# Substitutions in a minibinder against a DUF2092 protein

The target is a DUF2092 domain-containing protein from Methylococcales.

Target sequence: MQNEPKYSRNMSSKLILLPVIVLALSSQGCANQEKIPVDVQTQAAAKTAEQQPAAQAENPAPPPAPIIEQYALDRLKQMSDKLASSKTITYHSNSFIELQAVTGQFLTFFVDSDVALQRPNKLRVNVSGDVSNFQLYFDGSNVSAFDPEKNLYAVSKPVNTMDEMLEFVMNKAQINFPAADFMYSDPYAVMTKNLTHAIVVGPSMVNGIPCEHFAFMEPGINWEIWIESGKKALPLRLAMTYKQIPNFPRFLVEYADWNLNPKLSANTFEFKIPANSKQIEFDAYRAEQKAK

Starting binder sequence: MRSMRPLTEEERKELIKKLKEAFEELAEESPEGDREQIEEILKEVVEILEKNPNVQYFPKDYQVGNYRIEVLIIDGGFLILVEEIDD

Backbone model:
């Protein structure tokens, strides 16, 4: 059967539809930290200077030392060790992100996620929300993303480790997973790489669960975490403030249903190409529309 | 932690270039009578992006002939959905 000459049938079959992920990724994805020069110079006051300098050196003052309260880092490390030492993990999360509309108002969009991971190299994420609806699979070899509403998928074989897969997904596909740091092999190392400040805020409560509240600063982002009190040390809430966007929009996530070391079937991480689905490129967000 | 930042001028120009290419493809596959409307849609979307360098969310629906064209600009990317209206 030949196609009808109507443009309407051709148009519906010829646009490649991409899952649009709420992101503001740079091409590098990591916050840059500028070097802060440290000047050393001779004191300018020649008094009588042997007796006592009359004035401080004219060097530019070094930047103030970071404020780091060790207990905040210790608790973050305990949380990180709990998550990193677990072979398998499942959890549910609810989040929101603020995005700027053309009117200048920041709008609030909600996202729910179900996460399963198996270290060192398997991940499943189901995302549903106002502006995001997709499933992500990493089976140790292939990374697949599937949009069930549009019946579109992408597949790539970038790397063999969780850490490398996360970098590929966020840098190449521009899929932003705020708080994906928990999925890395060493969450503490990733979360603390660029910290300038760490403080203890104090005791708190998340959904009736006693916890401890901590706050951290990095050059481009401030963030806070609520860690369940005691040896459980599970993260219950994370909040981020994006300082590089005017008026500092926020992201907030709450975690529920943590299950450490559950038994997971091999099918958990397997992507099966659905009937009548169309393949697209992973990098269509960043670069060219790969309509074929 | 991953930070969010505005697109650079170079990144925004590339986004607009990709958007123009997508709309040119859509126009080529459309009846001649509908191409002017598709070009006007593109012009509106580009103008929004040029006037609003910090915009992260812009949804708009259009009807062209017997089709609904949904355009979504979101956080450094775009999505164009074309759906036949009669169902």
């Amino acid at each position: 059967m030949q196609n009808e000459p109507k443009y309407s049938r051709n148009m519906s079959s010829k646009l490649i539809l991409l899952p649009v992920i709420v992101l503001a990724l740079s091409s590098q994805g990591c916050a840059n930290q500028e070097k802060i020069p440290v000047d050393v110079q001779t004191q300018a006051a020649a008094k009588t200077a042997e007796q006592q300098p009359a004035a401080q050196a004219e060097n530019p003052a070094p930047p103030p030392a970071p404020i780091i309260e060790q207990y905040a880092l210790d608790r973050l490390k305990q949380m990180s060790d709990k998550l990193a030492s677990s072979k398998t993990i499942t959890y549910h999360s609810n989040s929101f992100i603020e995005l700027q509309a053309v009117t200048g108002q920041f709008l609030t969009f909600f996202v729910d996620s179900d996460v399963a991971l198996q270290r060192p190299n398997k991940l499943r994420v189901n995302v549903s929300g106002d502006v995001s609806n997709f499933q992500l699979y990493f089976d140790g070899s292939n990374v697949s993303a599937f949009d069930p509403e549009k019946n579109l998928y992408a597949v790539s074989k970038p790397v063999n480790t969780m850490d490398e897969m996360l970098e590929f997904v966020m840098n190449k596909a521009q899929i932003n997973f705020p708080a994906a740091d928990f999925m890395y092999s060493d969450p503490y190392a990733v979360m603390t790489k660029n910290l300038t400040h760490a403080i203890v805020v104090g005791p708190s409560m998340v959904n009736g669960i006693p916890c401890e509240h901590f706050a951290f600063m990095e050059p481009g982002i401030n963030w806070e975490i609520w860690i369940e009190s005691g040896k459980k040390a599970l993260p219950l809430r994370l909040a981020m403030t994006y300082k590089q966007i005017p008026n500092f929009p926020r992201f907030l996530v709450e975690y529920a249903d943590w299950n450490l070391n559950p038994k997971l079937s091999a099918n958990t991480f397997e992507f099966k190409i659905p009937a009548n689905s169309k393949q697209i490129e992973f990098d269509a967000y960043r670069a060219e529309q790969k309509a074929k | 932690m991953r930070s969010m930042r505005p697109l650079t001028e170079e990144e925004r120009k590339e986004l607009i270039k990709k958007l123009k290419e997508a709309f040119e493809e859509l126009a080529e596959e459309s009846p001649e009578g509908d191409r002017e409307q598709i070009e006007e849609i593109l012009k509106e979307v580009v103008e929004i992006l040029e006037k609003n360098p910090n915009v992260q969310y812009f949804p708009k629906d259009y009807q062209v002939g017997n089709y609904r064209i949904e355009v979504l600009i979101i956080d450094g990317g775009f999505l164009i959905l074309v759906e036949e209206i009669d169902d």

All structures here are predicted, and every binding outcome is computed from their interfaces rather than measured.

## Round 1

True or false: the binder with p.Glu25Gln and p.Leu79Ile would outperform the starting design.

Result: False, they are predicted to tie, so neither substitution is kept. Binder residue 25 loses a marginal contact with target Lys14, while strand residue 79 trades target Leu17, Leu18 and Lys150 for Val22. One hydrophobic contact may compensate for another.

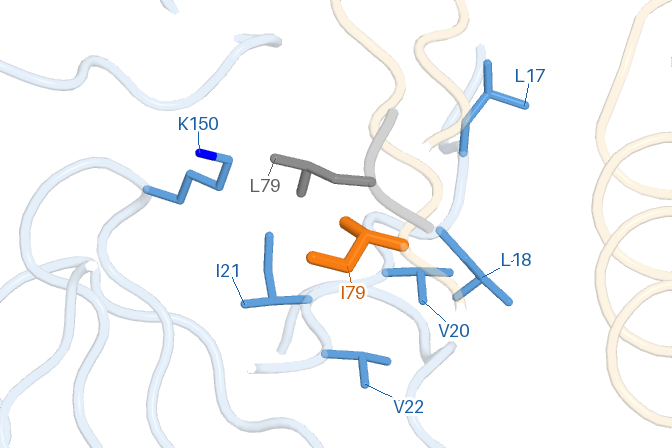
Binder p.Leu79Ile, with the old side chain gray, the new one orange, and target residues including Leu18, Val22 and Lys150 blue. Only one of the repeated predictions is pictured each time, with dashes for its possible hydrogen bonds; the text goes by what most predictions agree on, which may be fewer bonds.

## Round 2

Claim: the p.Gln56Lys, p.Leu81Tyr variant and the starting design bind about equally. True or false?

Result: False; predicted binding is worse. Binder Lys56 keeps the backbone pairing with target Gln100 but loses glutamine's packing and additional hydrogen bond there. Binder Tyr81 settles against target Lys150, while binder Glu29 loses its salt bridge to target Lys14. Neither substitution can be blamed alone, and both are dropped.

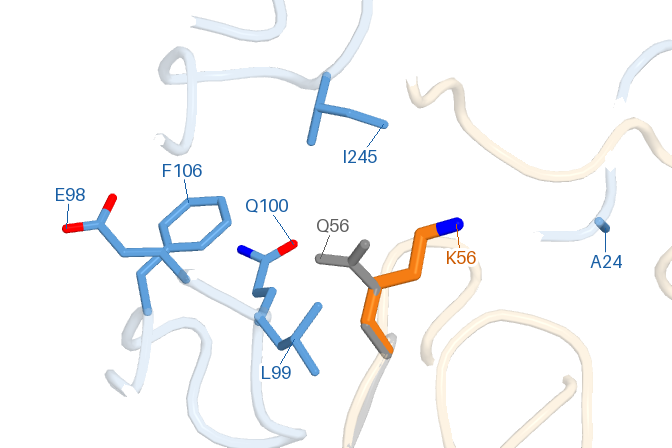
Binder p.Gln56Lys with target Leu99 and Gln100.

## Round 3

After p.Ser3Asp and p.Asp75Ile, how well does this binder bind?

Result: Better than before, by prediction, and both are carried forward. Binder Asp3 retains a hydrogen bond to target Gln244 and rests against Gly220 instead of bonding to its backbone. Binder loop residue 75 moves from target Val22 to Leu99, where isoleucine plausibly suits the nonpolar surface, though the credit cannot be divided.

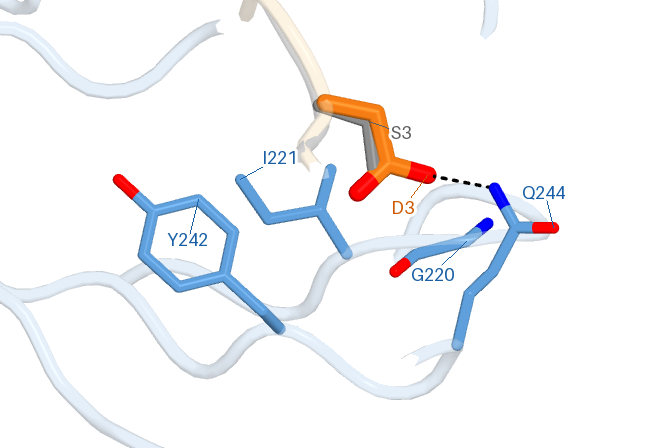
Binder p.Ser3Asp with target Gly220 and Gln244.

## Round 4

Does p.Glu29Gln with p.Asn54Gln hurt or help binding?

Result: Neither, in the prediction, so the design stays unchanged. Binder helix residue 29 only grazes the target in either form. The longer binder Gln54 reaches target Gln100 more fully, without evident benefit.

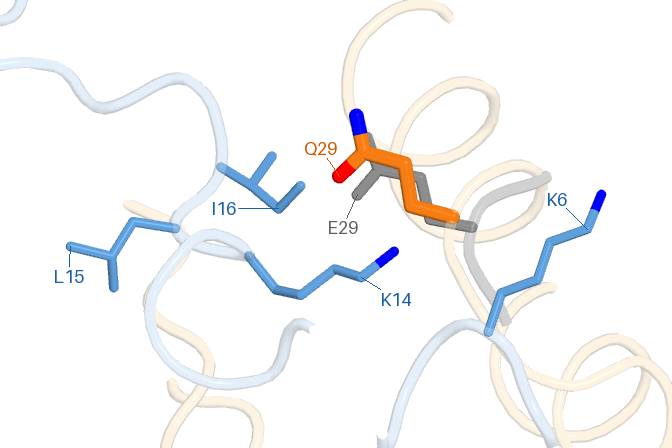
Binder p.Glu29Gln with target Lys6 and Lys14.

## Round 5

True or false: the p.Tyr57Phe, p.Leu79Phe variant would outperform the best design so far.

Result: False, a tie is predicted, and neither is kept. Binder Phe57 preserves the backbone bond to target Gln100 and the packing against Leu107, Phe109 and Val131, suggesting that tyrosine's hydroxyl is dispensable. Binder residue 79 keeps target Pro19 but leaves Leu17, Leu18 and Lys150.

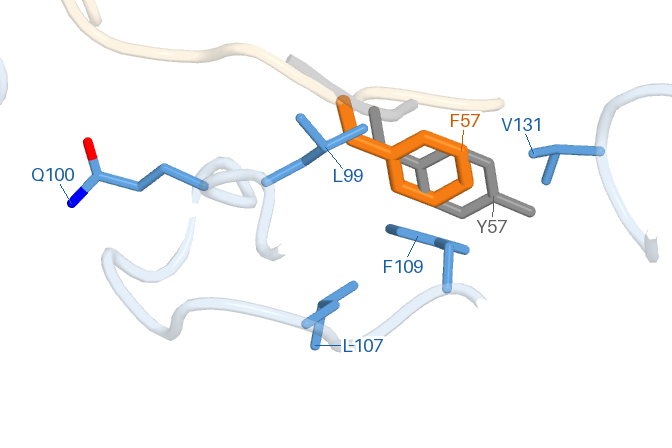
Binder p.Tyr57Phe with target Leu107, Phe109 and Val131.

## Round 6

Claim: the p.Tyr67Lys, p.Val82Leu variant and the best design so far bind about equally. True or false?

Result: False; the variant is expected to bind worse and is discarded. Binder strand residue 67 loses its packing and hydrogen bond with target Tyr7. Binder residue 82 also leaves that tyrosine, pairing backbones with target Lys14 instead. As the pose shifts, binder Ile74 separates from target Leu99, which may contribute.

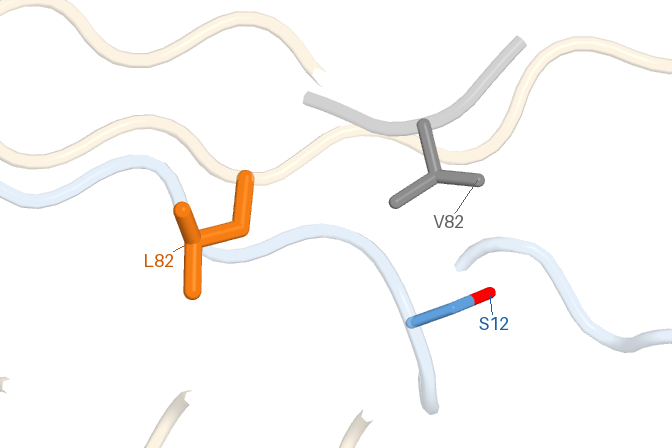
Binder p.Val82Leu with target Ser12, the old binder overlaid on the new pose.

## Round 7

After p.Met1Tyr and p.Leu26Tyr, how well does this binder bind?

Result: Less well, by prediction, so both are dropped. Binder Met1 nestles among target Met191, Ile221, Trp223, Leu238 and Met240, whereas tyrosine relocates to target Ile97, Asn176 and Phe251. The rigid ring may not fit a pocket that accepts flexible methionine. Binder residue 26 loses only a glancing contact with target Tyr7.

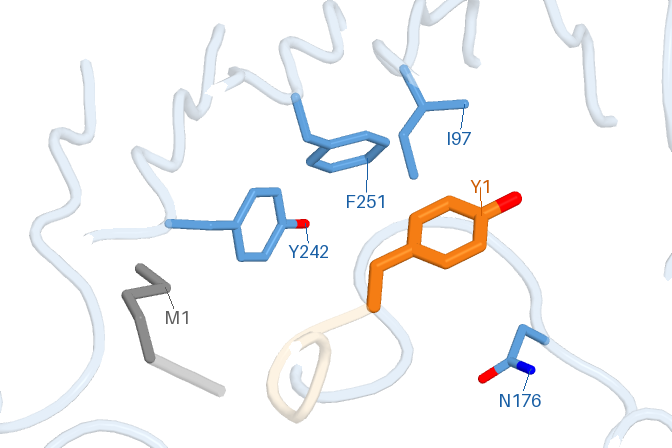
Binder p.Met1Tyr with target Ile97, Asn176 and Phe251, the old binder overlaid on the new pose.

## Round 8

Does p.Arg5Tyr with p.Ile80Thr hurt or help binding?

Result: It hurts predicted binding greatly, and the pair is discarded. Binder loop residue 5 moves from target Gln244 to Ile245, and binder Asp3 loses its hydrogen bond to that glutamine. Binder residue 80 makes little contact either way. The new ring may displace the N-terminal loop, although a more polar strand residue could also unsettle the fold.

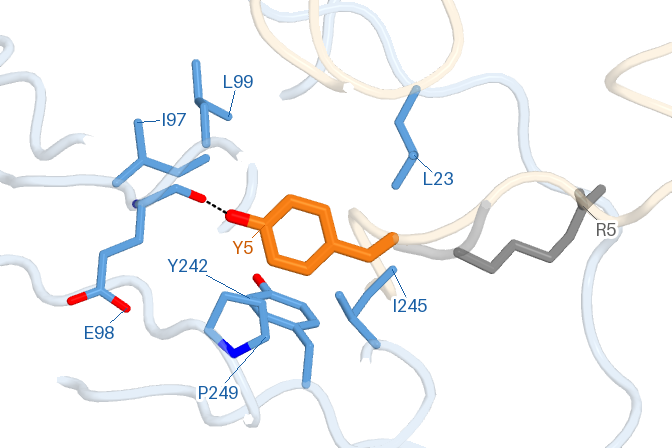
Binder p.Arg5Tyr with target Ile97, Tyr242 and Ile245.

## Round 9

True or false: the p.Arg5Val, p.Phe58Met variant would outperform the best design so far.

Result: False, their computed binding is about equal, and neither substitution stays. Binder Val5 still lies against target Gln244, and binder Met58 against target Val102. Neither arginine's charge nor phenylalanine's ring appears essential here.

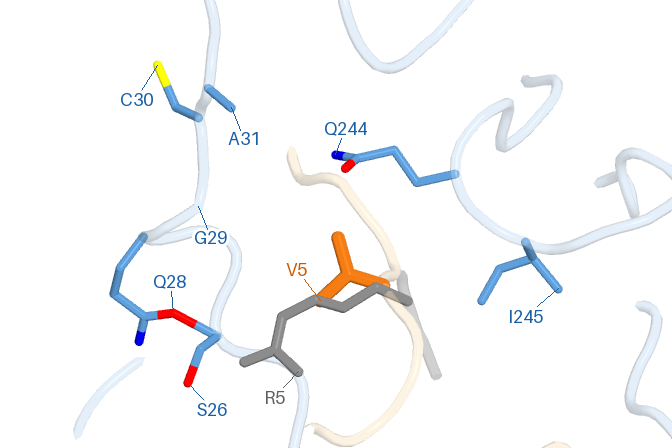
Binder p.Arg5Val with target Gln244 and Ile245.

## Round 10

Claim: the p.Tyr67Leu, p.Leu81Tyr variant and the best design so far bind about equally. True or false?

Result: False; the variant is predicted to bind better, and both substitutions are kept. Binder Tyr81 extends leucine's contact with target Lys150 to Leu152, plausibly through its broader surface. Binder residue 67 releases target Tyr7, so that contact seems expendable. Tyr81 also featured in round 2's setback, suggesting that the accompanying changes matter.

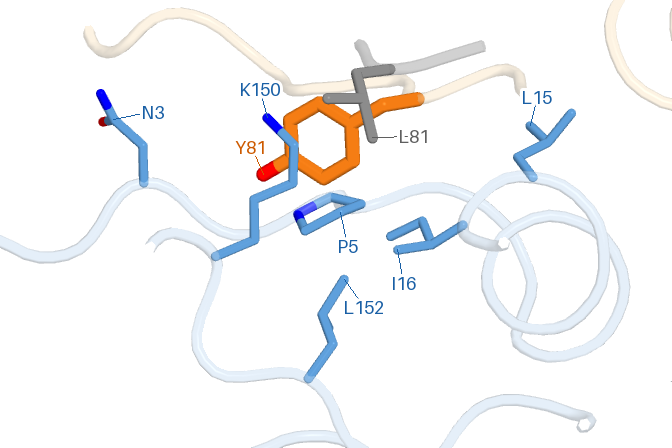
Binder p.Leu81Tyr with target Lys150 and Leu152.

## Round 11

After p.Glu29Asp and p.Phe58Val, how well does this binder bind?

Result: About as well as before, by prediction; neither is kept. Binder residue 29 loses faint contacts with target Asn10 and Met11. The smaller binder Val58 largely withdraws from target Val102, perhaps offset by binder Val55 meeting target Ala101.

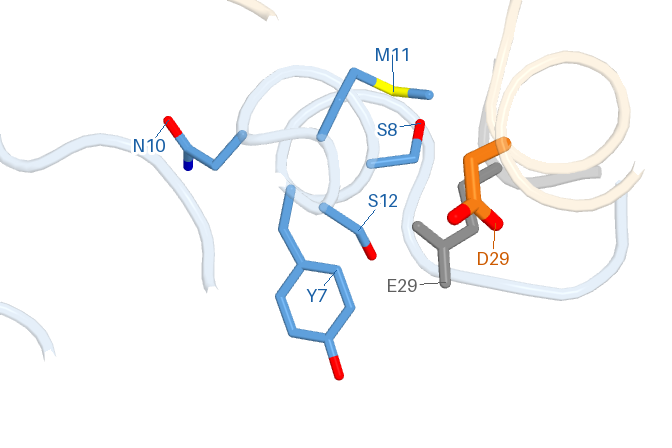
Binder p.Glu29Asp with target Asn10 and Met11.

## Round 12

Does p.Tyr57Ala with p.Asp86His hurt or help binding?

Result: It hurts modelled binding severely, and both are dropped. Binder Ala57 keeps the backbone bond to target Gln100 and touches Leu99, but no longer covers Leu107, Phe109 and Val131. Binder residue 86 loses only slight contact with the target's N-terminus, making the missing ring the likelier cause.

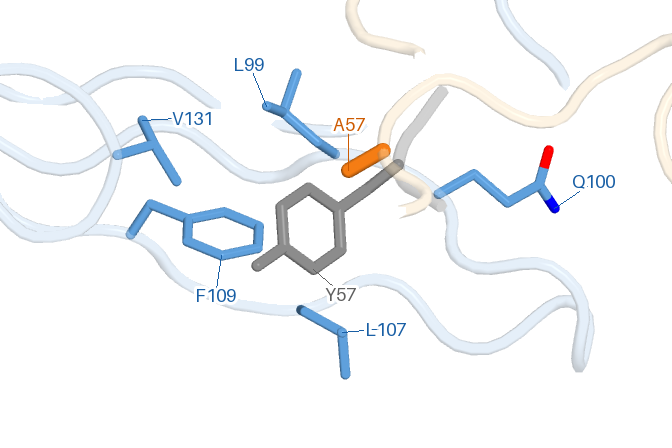
Binder p.Tyr57Ala with target Leu107, Phe109 and Val131.

## Round 13

True or false: the p.Leu7Asp, p.Val55Thr variant would outperform the best design so far.

Result: False, it is predicted to fall far short and is discarded. Binder residue 7 loses target Ala287, while binder Thr55 retains valine's contact with target Val102. Binder Tyr81 also slips off target Leu152. Replacing a nonpolar loop contact with a charge may explain the decline.

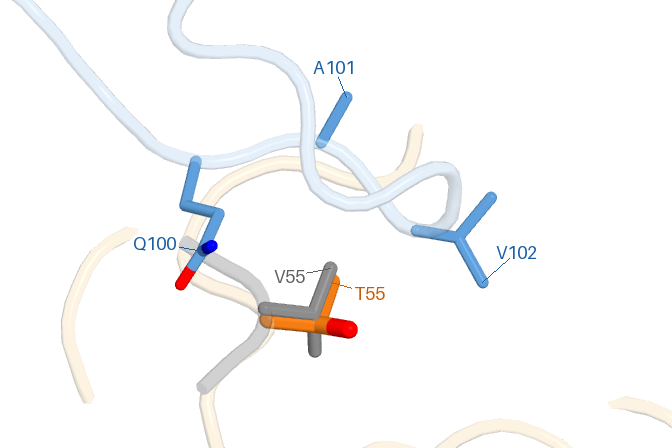
Binder p.Val55Thr with target Gln100, Ala101 and Val102.

## Round 14

Claim: the p.Met1His, p.Pro6Phe variant and the best design so far bind about equally. True or false?

Result: False; computed binding is far worse, so neither stays. Binder His1 abandons the hydrophobic pocket and the hydrogen bonds to target Asp181 and Glu218, moving to Ser27 and Gln28. Binder Phe6 keeps target Ile245, but binder residues 3, 5 and 6 all lose target Gln244. As in round 7, a ring seems a poor replacement for methionine.

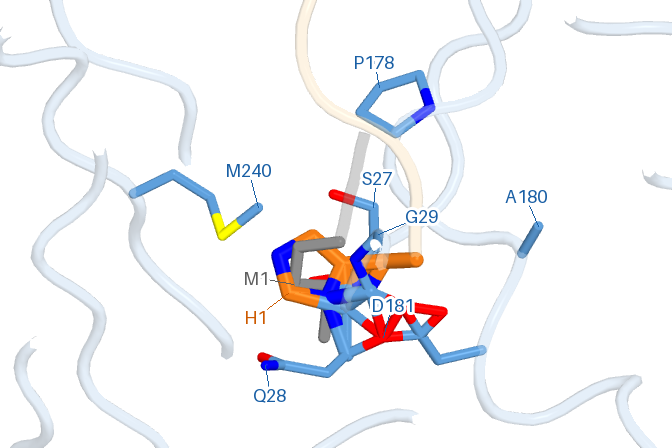
Binder p.Met1His with target Ser27, Gln28, Asp181 and Met240.

## Round 15

After p.Pro6Ile and p.Glu11Arg, how well does this binder bind?

Result: Far less well, by prediction, and both are dropped. Binder Ile6 retains target Gln244 and Ile245, yet binder Asp3 detaches from target Gly220 and Gln244. Binder helix residue 11 trades target Ala287 and Glu288 for a hydrogen bond to Gln174. Either lost proline rigidity or the charge reversal could be responsible.

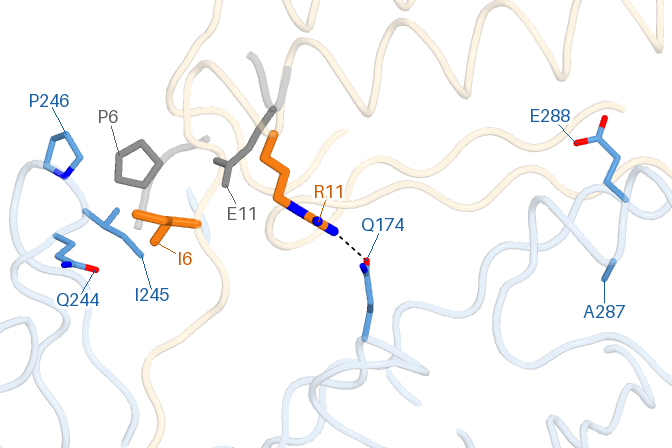
Binder p.Pro6Ile and p.Glu11Arg with target Gln174, Gln244, Ile245, Ala287 and Glu288.

## What this target wants

The best design overall comes from round 10. It carries p.Ser3Asp, p.Tyr67Leu, p.Asp75Ile and p.Leu81Tyr, has a confidently modelled interface, and is predicted to bind far better than the start.

Final sequence: MRDMRPLTEEERKELIKKLKEAFEELAEESPEGDREQIEEILKEVVEILEKNPNVQYFPKDYQVGNLRIEVLIIIGGFLIYVEEIDD

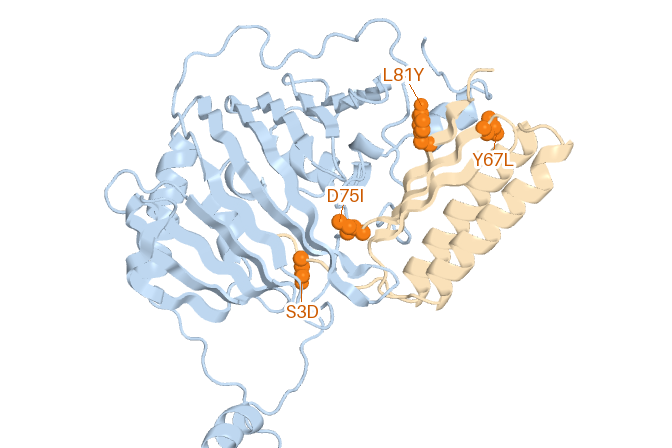
The final complex, with the target pale blue, the binder pale orange and side chains that differ from the start as orange spheres.

The predictions favor a binder whose N-terminal loop places flexible Met1 in the hydrophobic pocket, Arg2 in a salt bridge with target Glu167, and Asp3 in a hydrogen bond with target Gln244. They also favor binder Gln56 bonded to target Gln100, and an aromatic residue 57 over target Leu107, Phe109 and Val131. Nonpolar binder Ile75 against target Leu99, and binder Tyr81 across target Lys150 and Leu152, accompany the gains. Binder positions 29, 58 and 79 appear tolerant.

Because substitutions come in pairs, individual effects remain inferences. With that caution, the predictions favor keeping binder Pro6, Leu7 and Glu11, and avoiding rings at positions 1 and 5, lysine at 56 or 67, and a tiny side chain at 57.